# Mutating a minibinder against a thioredoxin-like protein

The target is a thioredoxin-like fold domain-containing protein from Pseudomonadota.

Target sequence: MKAIWVFLVLVWLSPAHSAGGEALSFPVNLQQQQVPAVVVLFSLPDCAYCEKVRQQSLRHVSTDPDYKGKVAVYEIDFSDSKRSFIWFDGNRYTGKSLASPLNVKFSPTVMVFNAKGAVAGKPLLGASLPEFYGAYLDQLIKAAWAL

Starting minibinder: GASFSFDSKESFIEVALTLLEQLGLDGDYEELEAIYDSMSKKEKKRAYKAFEELLEEHGMYYYPDDD

Folding the sequences together gives this model.
Amino acid sequence: MKAIWVFLVLVWLSPAHSAGGEALSFPVNLQQQQVPAVVVLFSLPDCAYCEKVRQQSLRHVSTDPDYKGKVAVYEIDFSDSKRSFIWFDGNRYTGKSLASPLNVKFSPTVMVFNAKGAVAGKPLLGASLPEFYGAYLDQLIKAAWAL
Amino acid sequence: GASFSFDSKESFIEVALTLLEQLGLDGDYEELEAIYDSMSKKEKKRAYKAFEELLEEHGMYYYPDDD
Repeated sequence: MKAIWVFLVLVWLSPAHSAGGEALSFPVNLQQQQVPAVVVLFSLPDCAYCEKVRQQSLRHVSTDPDYKGKVAVYEIDFSDSKRSFIWFDGNRYTGKSLASPLNVKFSPTVMVFNAKGAVAGKPLLGASLPEFYGAYLDQLIKAAWAL
Repeated sequence: GASFSFDSKESFIEVALTLLEQLGLDGDYEELEAIYDSMSKKEKKRAYKAFEELLEEHGMYYYPDDD
């Protein structure tokens, strides 16, 4: 059996799993956003800490009865200079071009905005202490609702 | 530099201020600048290693704008 065929069989039999899981929704146009709180995860490719935040805190926010219809959740790869979207101010950005004016320099970073793009509270940095992360996020969401 | 490099005074101060905030402490830009200016190259290398370890403990990567 040729070595290339053995390699192809081994690759085919191996499970093809992404370590990072599925990214959250991409924001196409946030200027027309109508929910009172918008949660944005700023992430990097192959970021294990980002998957911790997605799984433990963010993936279920849109289906939580306490938030239903009042929160939207998005993800932006802030190293990406190609895929664009419309920000709350009506301007077109990529994740990379948006990171500078928002001072986003750490992954993961979670920021919460109101419908008009006003920033609520302080960004949540990193993936430490997942049991407290949900309470901090809830406080930011409620602060965004009050803006 | 690389994402984990703190070759500049600006990057050193930025990471230091961020880590202090994560610990619930207030940082002072002028104090950190004075510390950076007083450090030898050997001391800077030790600080960079400590910052990498603290960033990992807090579950985050530093990825500055590459102007």

Every structure and outcome here is a computed prediction, and none has been measured.

Mutant 1. Glu56→Lys and Tyr61→Ala together weaken the modelled interaction. The binder's loop residue Tyr61 rests against target Cys47 and Tyr49; alanine keeps the backbone hydrogen bond to target Ser107 but loses that packing. Position 56, in helix 3, only grazes target Tyr49 either way, so the missing ring is the likelier cause. The starting design remains the parent, the best design so far.

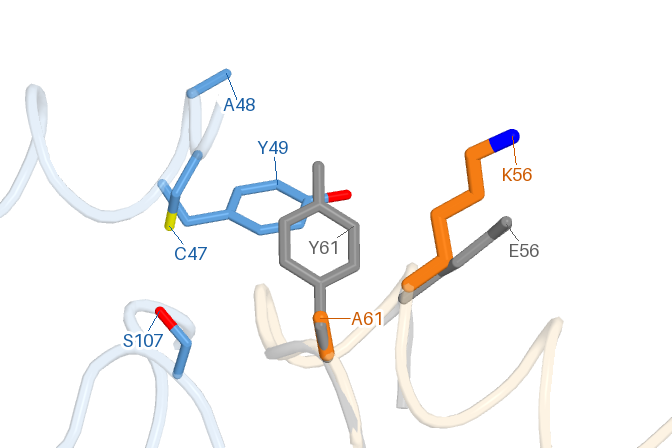
Tyr61→Ala and Glu56→Lys, with old side chains in gray, new ones in orange, and target Cys47, Tyr49 and Ser107 in blue. Only one of the repeated predictions is pictured each time, with dashes for its possible hydrogen bonds; the text goes by what most predictions agree on, which may be fewer bonds.

Mutant 2. With Glu14→Asp and Gln22→Met in helix 1, computed binding holds level and the parent stays. The shorter acid still forms a salt bridge with target Lys105. Methionine trades a hydrogen bond to the backbone of target Leu125 for packing against that residue, while binder Val15 gains contact with target Phe106.

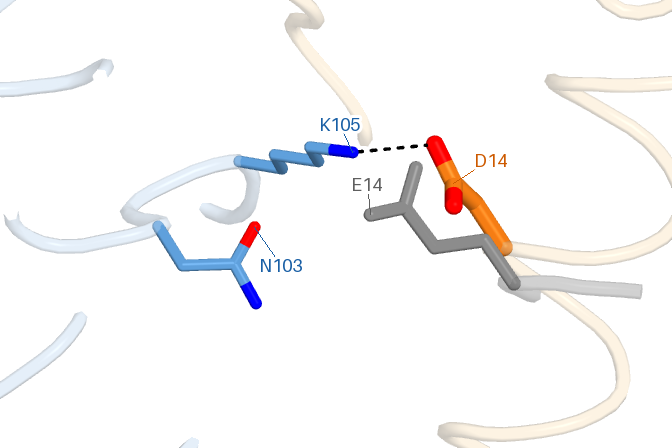
Glu14→Asp beside target Asn103 and Lys105.

Mutant 3. The pair Tyr63→Gln and Asp66→His ranks lower than the parent. In the binder's tail, glutamine keeps contact with target Leu44 and Phe78 but loses Ser79, and histidine gives up the salt bridge to target Lys96. The binder also shifts position, and either mutation could be responsible.

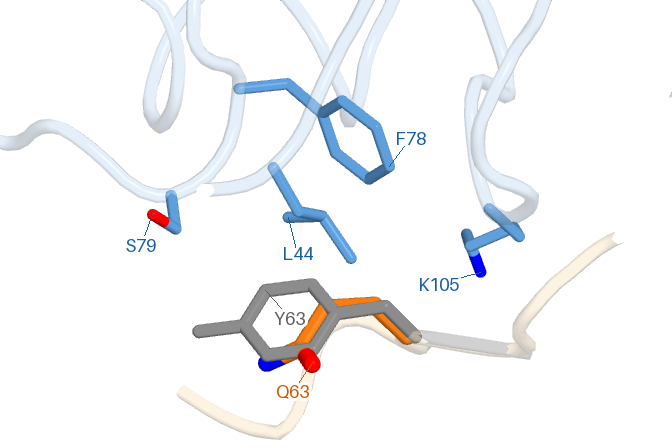
Tyr63→Gln among target Leu44, Phe78, Ser79 and Lys105.

Mutant 4. Leu55→Met, Gly59→Tyr and Tyr62→Ile send computed binding sharply down. In the parent, Leu55 and Tyr62 lean on target Phe106, and Gly59 makes a backbone hydrogen bond with target Ala127. A bulky ring may not fit where glycine sits, but the mutant cannot be placed reliably, so this is a guess.

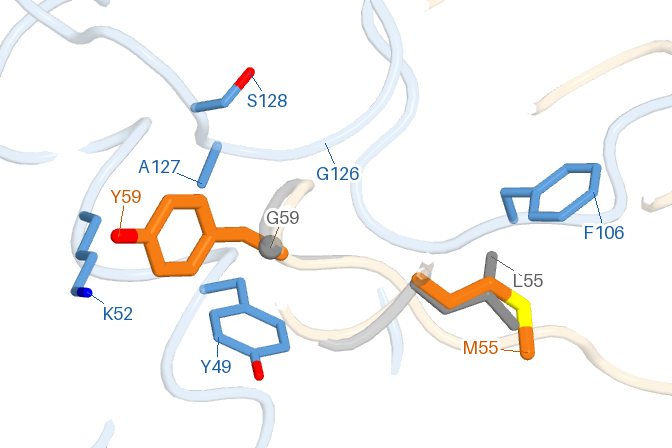
Gly59→Tyr and Leu55→Met laid onto the parent's pose, near target Tyr49, Phe106 and Ala127.

Mutant 5. Combining Glu21→Asp, Tyr61→Leu and Tyr63→Glu is strongly disfavored by the calculation, and no dependable binding position emerges. The parent's Glu21 pairs with target Lys122, while the two tyrosines cover target Cys47, Tyr49, Leu44 and Phe78. Removing both rings and putting a charge by that largely nonpolar surface plausibly does the damage.

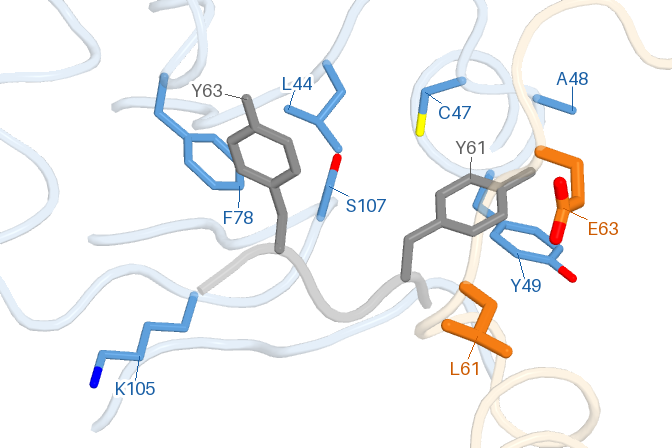
Tyr61→Leu and Tyr63→Glu laid onto the parent's pose, with target Leu44, Cys47, Tyr49 and Phe78.

Mutant 6. Ala2→Pro with Glu21→Asp is predicted to strengthen binding, giving a new parent. Near the binder's N-terminus, alanine has no lasting contact, whereas proline's nonpolar ring settles against target Leu44. Asp21 keeps the salt bridge to target Lys122. The added packing is an appealing explanation, though the pose shifts too and neither mutation is tested alone.

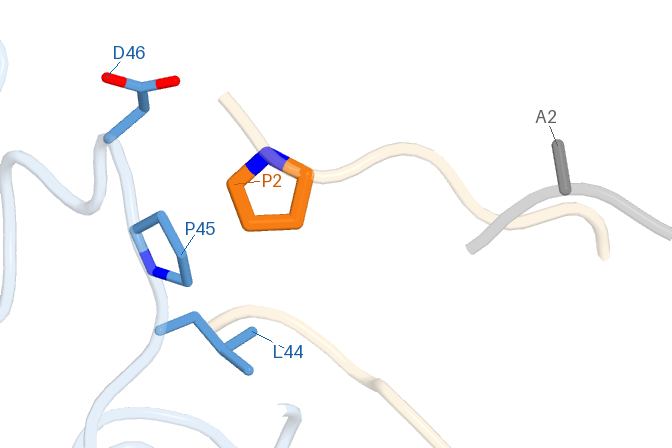
Ala2→Pro near target Leu44, Pro45 and Asp46, with the old binder laid onto the new pose.

Mutant 7. His58→Asn, in helix 3, leaves the ranking about where it is and is not kept. The binder's backbone here still bonds to target Ala127, though no longer to Ser128. A contact made through the backbone may depend little on the side chain.

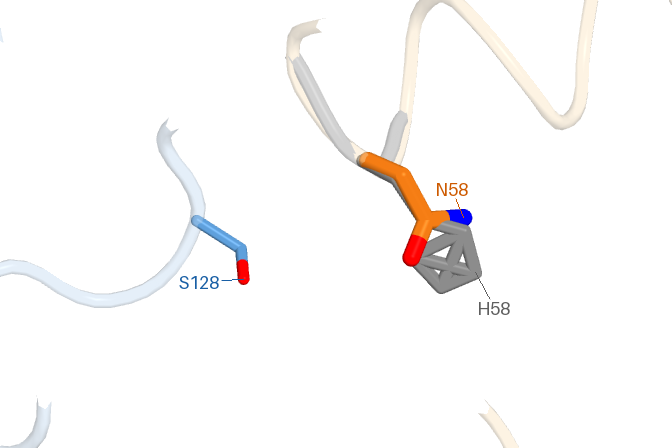
His58→Asn beside target Ser128.

Mutant 8. With Tyr63→Gln alone, the modelled interaction gets weaker. Glutamine preserves the backbone hydrogen bond to target Lys105 and still touches Leu44 and Phe78, but again loses Ser79. This time the cost belongs to one mutation, probably because a slim polar chain covers the patch less well than a broad aromatic ring.

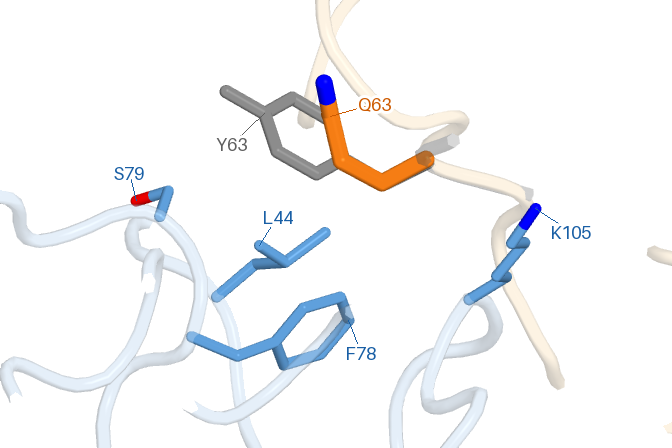
Tyr63→Gln with target Leu44, Phe78, Ser79 and Lys105.

Mutant 9. Pro2→Trp plus Tyr62→Arg ranks far lower. Despite its size, tryptophan loses proline's hold on target Leu44. Arginine still lies against target Phe106, but brings a positive charge close to target Lys105, where tyrosine supplied packing. Repulsion and lost contact may both contribute.

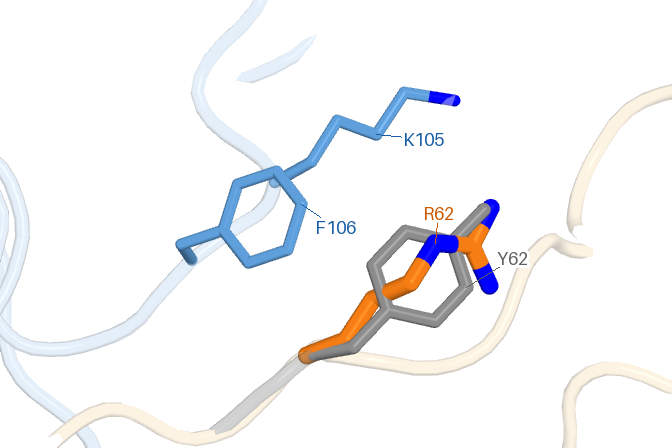
Tyr62→Arg next to target Lys105 and Phe106.

Mutant 10. After Ala50→Glu and Asp65→Asn, computed binding goes up, and both are carried forward. Asp65 has no stable partner, but the neutral asparagine hydrogen bonds to the backbone of target Phe78 and rests against Lys96. Its amide can donate a hydrogen bond, which charged aspartate cannot. Binder Val15 also meets target Phe106. Position 50, in helix 3, stays out of steady contact, though it could act indirectly.

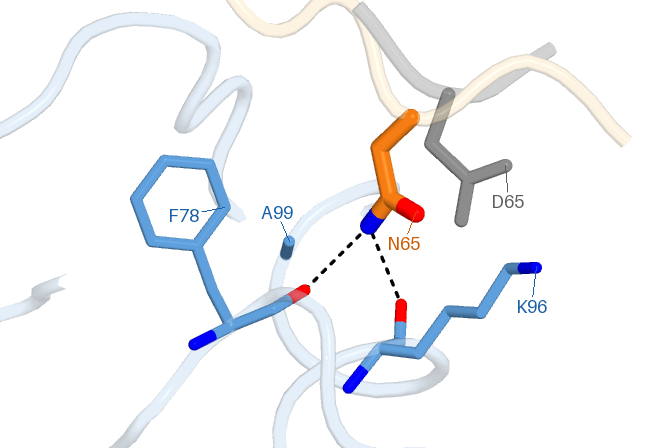
Asp65→Asn near target Phe78, Lys96 and Ala99.

Mutant 11. Thr18→Ala and His58→Asn make little difference to predicted binding, so the parent stands. Alanine's methyl group is enough to reach target Phe106 from helix 1, as threonine does, and Asn58 retains the backbone bonds to target Ala127 and Ser128.

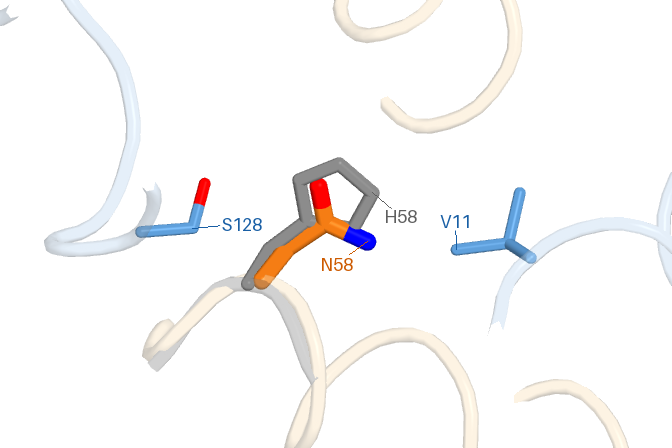
His58→Asn with target Val11 and Ser128, the old binder laid onto the new pose.

Mutant 12. His58→Asn by itself, now on the current parent, ranks about the same and is set aside. The backbone bonds to target Ala127 and Ser128 persist. Binder Gln22 stops packing against target Leu125, at no evident cost.

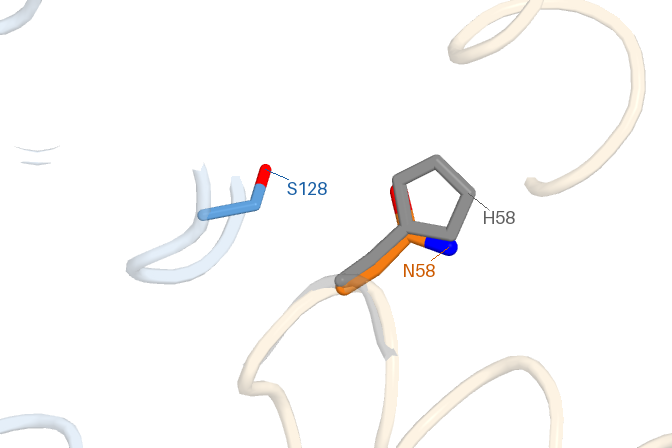
His58→Asn next to target Ser128.

Mutant 13. Glu14→Asp, Thr18→Ala and His58→Asn together are favored by the calculation, and this mutant becomes the parent. Each has appeared in a neutral mutant, and each keeps its target partners: Lys105 for Asp14, Phe106 for Ala18, and Ala127 and Ser128 for Asn58. The visible change is at binder Asn65, which moves its hydrogen bond from the backbone of target Phe78 to that of Val104 and nestles against Ser100 and Lys105. That may account for the gain, but the contacts do not show how the mutations cause it.

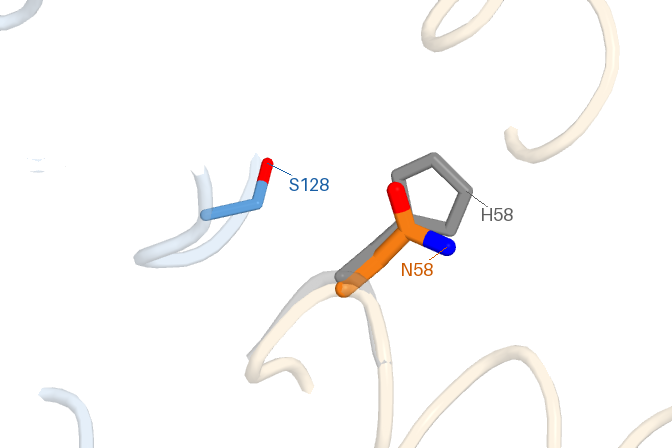
His58→Asn shown with target Ser128.

Mutant 14. Met60→Gln, Tyr62→Met and Asn65→Trp are predicted to weaken binding greatly, leaving no trustworthy model of the complex. The parent's Met60 lies against target Phe106, Leu125 and Gly126, a nonpolar site that probably suits glutamine poorly. Losing the Tyr62 ring beside target Lys105 and Phe106, or the Asn65 amide, could matter as much.

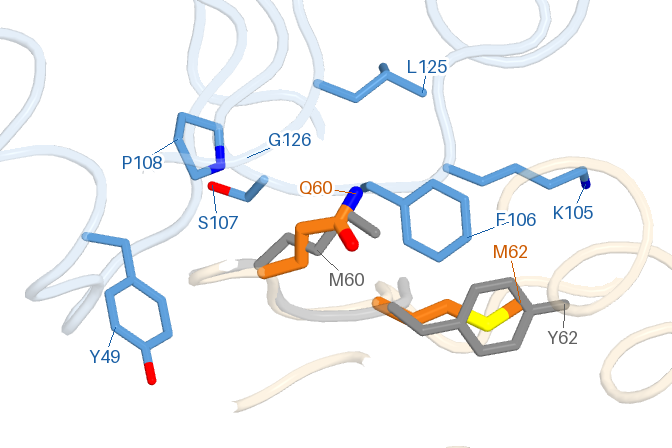
Met60→Gln and Tyr62→Met among target Lys105, Phe106, Leu125 and Gly126.

Mutant 15. With Ser3→Gly and Asp7→Asn, the modelled interaction is essentially unchanged, and neither is kept. Both sit in the binder's N-terminal loop and make no persistent target contact before or after.

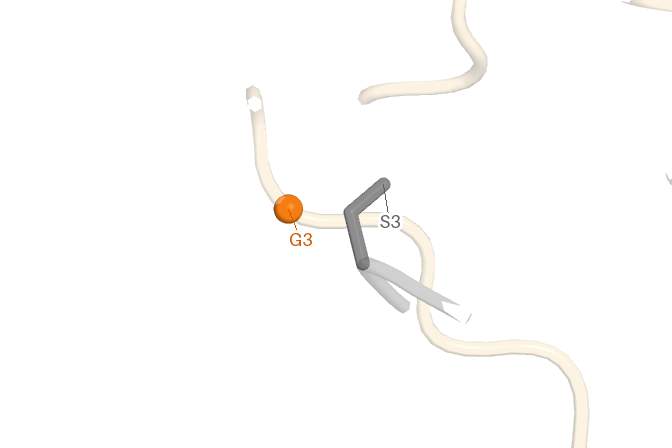
Ser3→Gly, with no target residue close enough to draw.

Mutant 16. Ala34→Glu and Glu56→Lys rank alongside the parent, which stays. Position 34, in helix 2, is off the interface, and either residue at 56 merely brushes target Tyr49. This supports the idea that the first mutant suffers mainly from losing binder Tyr61.

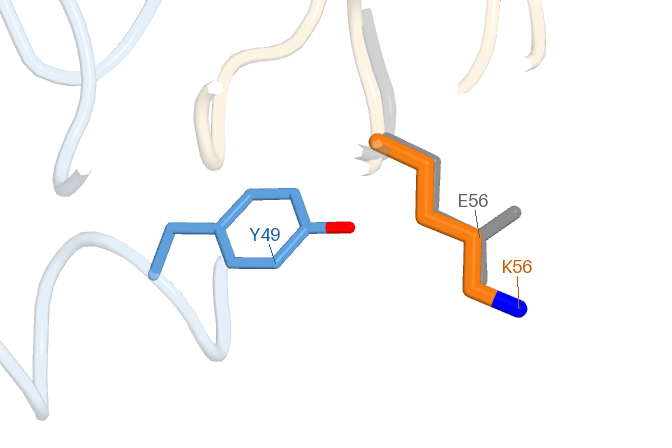
Glu56→Lys beside target Tyr49.

Mutant 17. Gln22→Arg with Asn65→Leu brings computed binding down. Arginine keeps its hold on target Leu125 and adds hydrogen bonds to Ala127 and Ser128. Leucine touches target Ala99 as well as Ser100 and Lys105, but cannot make asparagine's hydrogen bond to Val104. Elsewhere, binder Asp21 gains contact with target Leu125, and binder Tyr62 loses target Lys105. The missing Asn65 bond may outweigh the additions, although arginine could carry its own cost.

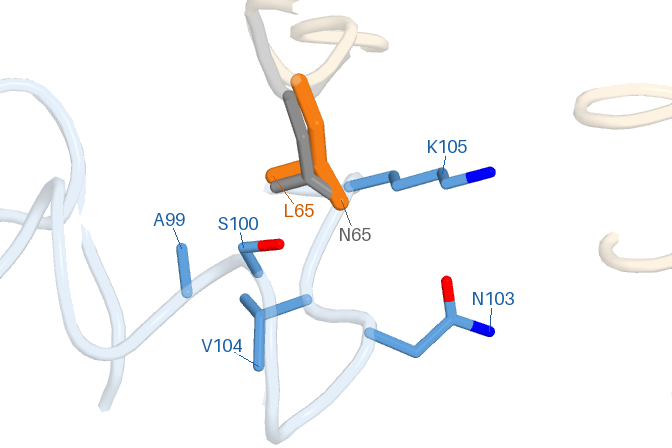
Asn65→Leu near target Ala99, Ser100, Val104 and Lys105.

Mutant 18. Phe6→Val makes the modelled interaction stronger and is kept. Neither side chain at this loop position has a steady target contact. Binder Pro2 gains contact with target Pro45, while binder Tyr62 loses its packing against target Lys105. The loop may settle differently, but the contacts do not clearly explain the gain.

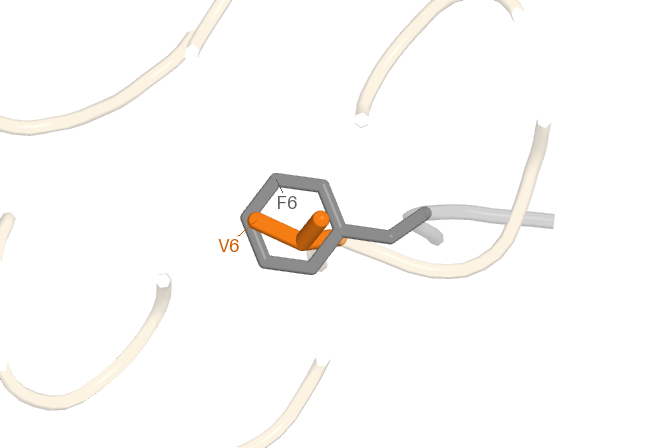
Phe6→Val, with no target residue near enough to show.

This last mutant is the best design overall and ranks far higher than the start. It carries Ala2→Pro, Phe6→Val, Glu14→Asp, Thr18→Ala, Glu21→Asp, Ala50→Glu, His58→Asn and Asp65→Asn.

Final sequence: GPSFSVDSKESFIDVALALLDQLGLDGDYEELEAIYDSMSKKEKKRAYKEFEELLEENGMYYYPNDD

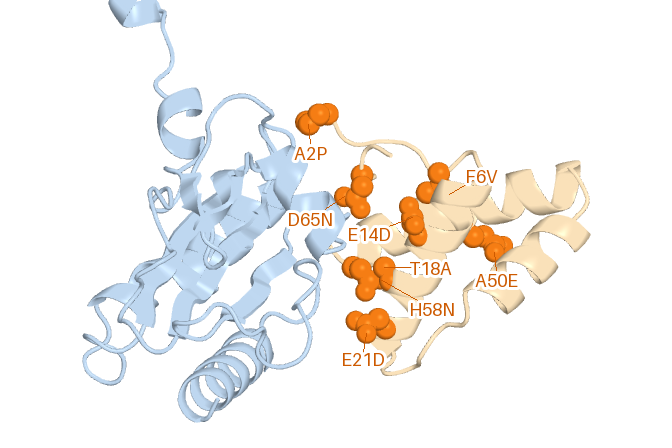
The final complex, with the target in pale blue, the binder in pale orange and side chains that differ from the start as orange spheres.

The predictions favor a binder whose residues 58 to 63 lie along the target, making backbone hydrogen bonds to its Lys105, Ser107, Ala127 and Ser128. Aromatic side chains appear to suit this stretch: Tyr61 over target Cys47 and Tyr49, and, most clearly, Tyr63 over target Leu44, Phe78 and Ser79. Target Phe106 is surrounded by binder Val15, Ala18, Leu55, Met60 and Tyr62, a largely nonpolar cluster that seems worth preserving along with Gly59.

Around that core, the favored design has Pro2 against target Leu44 and Pro45, Asn65 bonding to the target backbone, and valine in place of phenylalanine at 6. Acids at 14, 21 and 66 face target Lys105, Lys122 and Lys96, respectively. Positions 18, 56 and 58 tolerate the substitutions tried. The calculations argue against trimming the tyrosines, adding bulk at 59, making 60 polar, putting a positive charge at 62 or making 65 hydrophobic, though most of these warnings rest on mutants with several changes at once.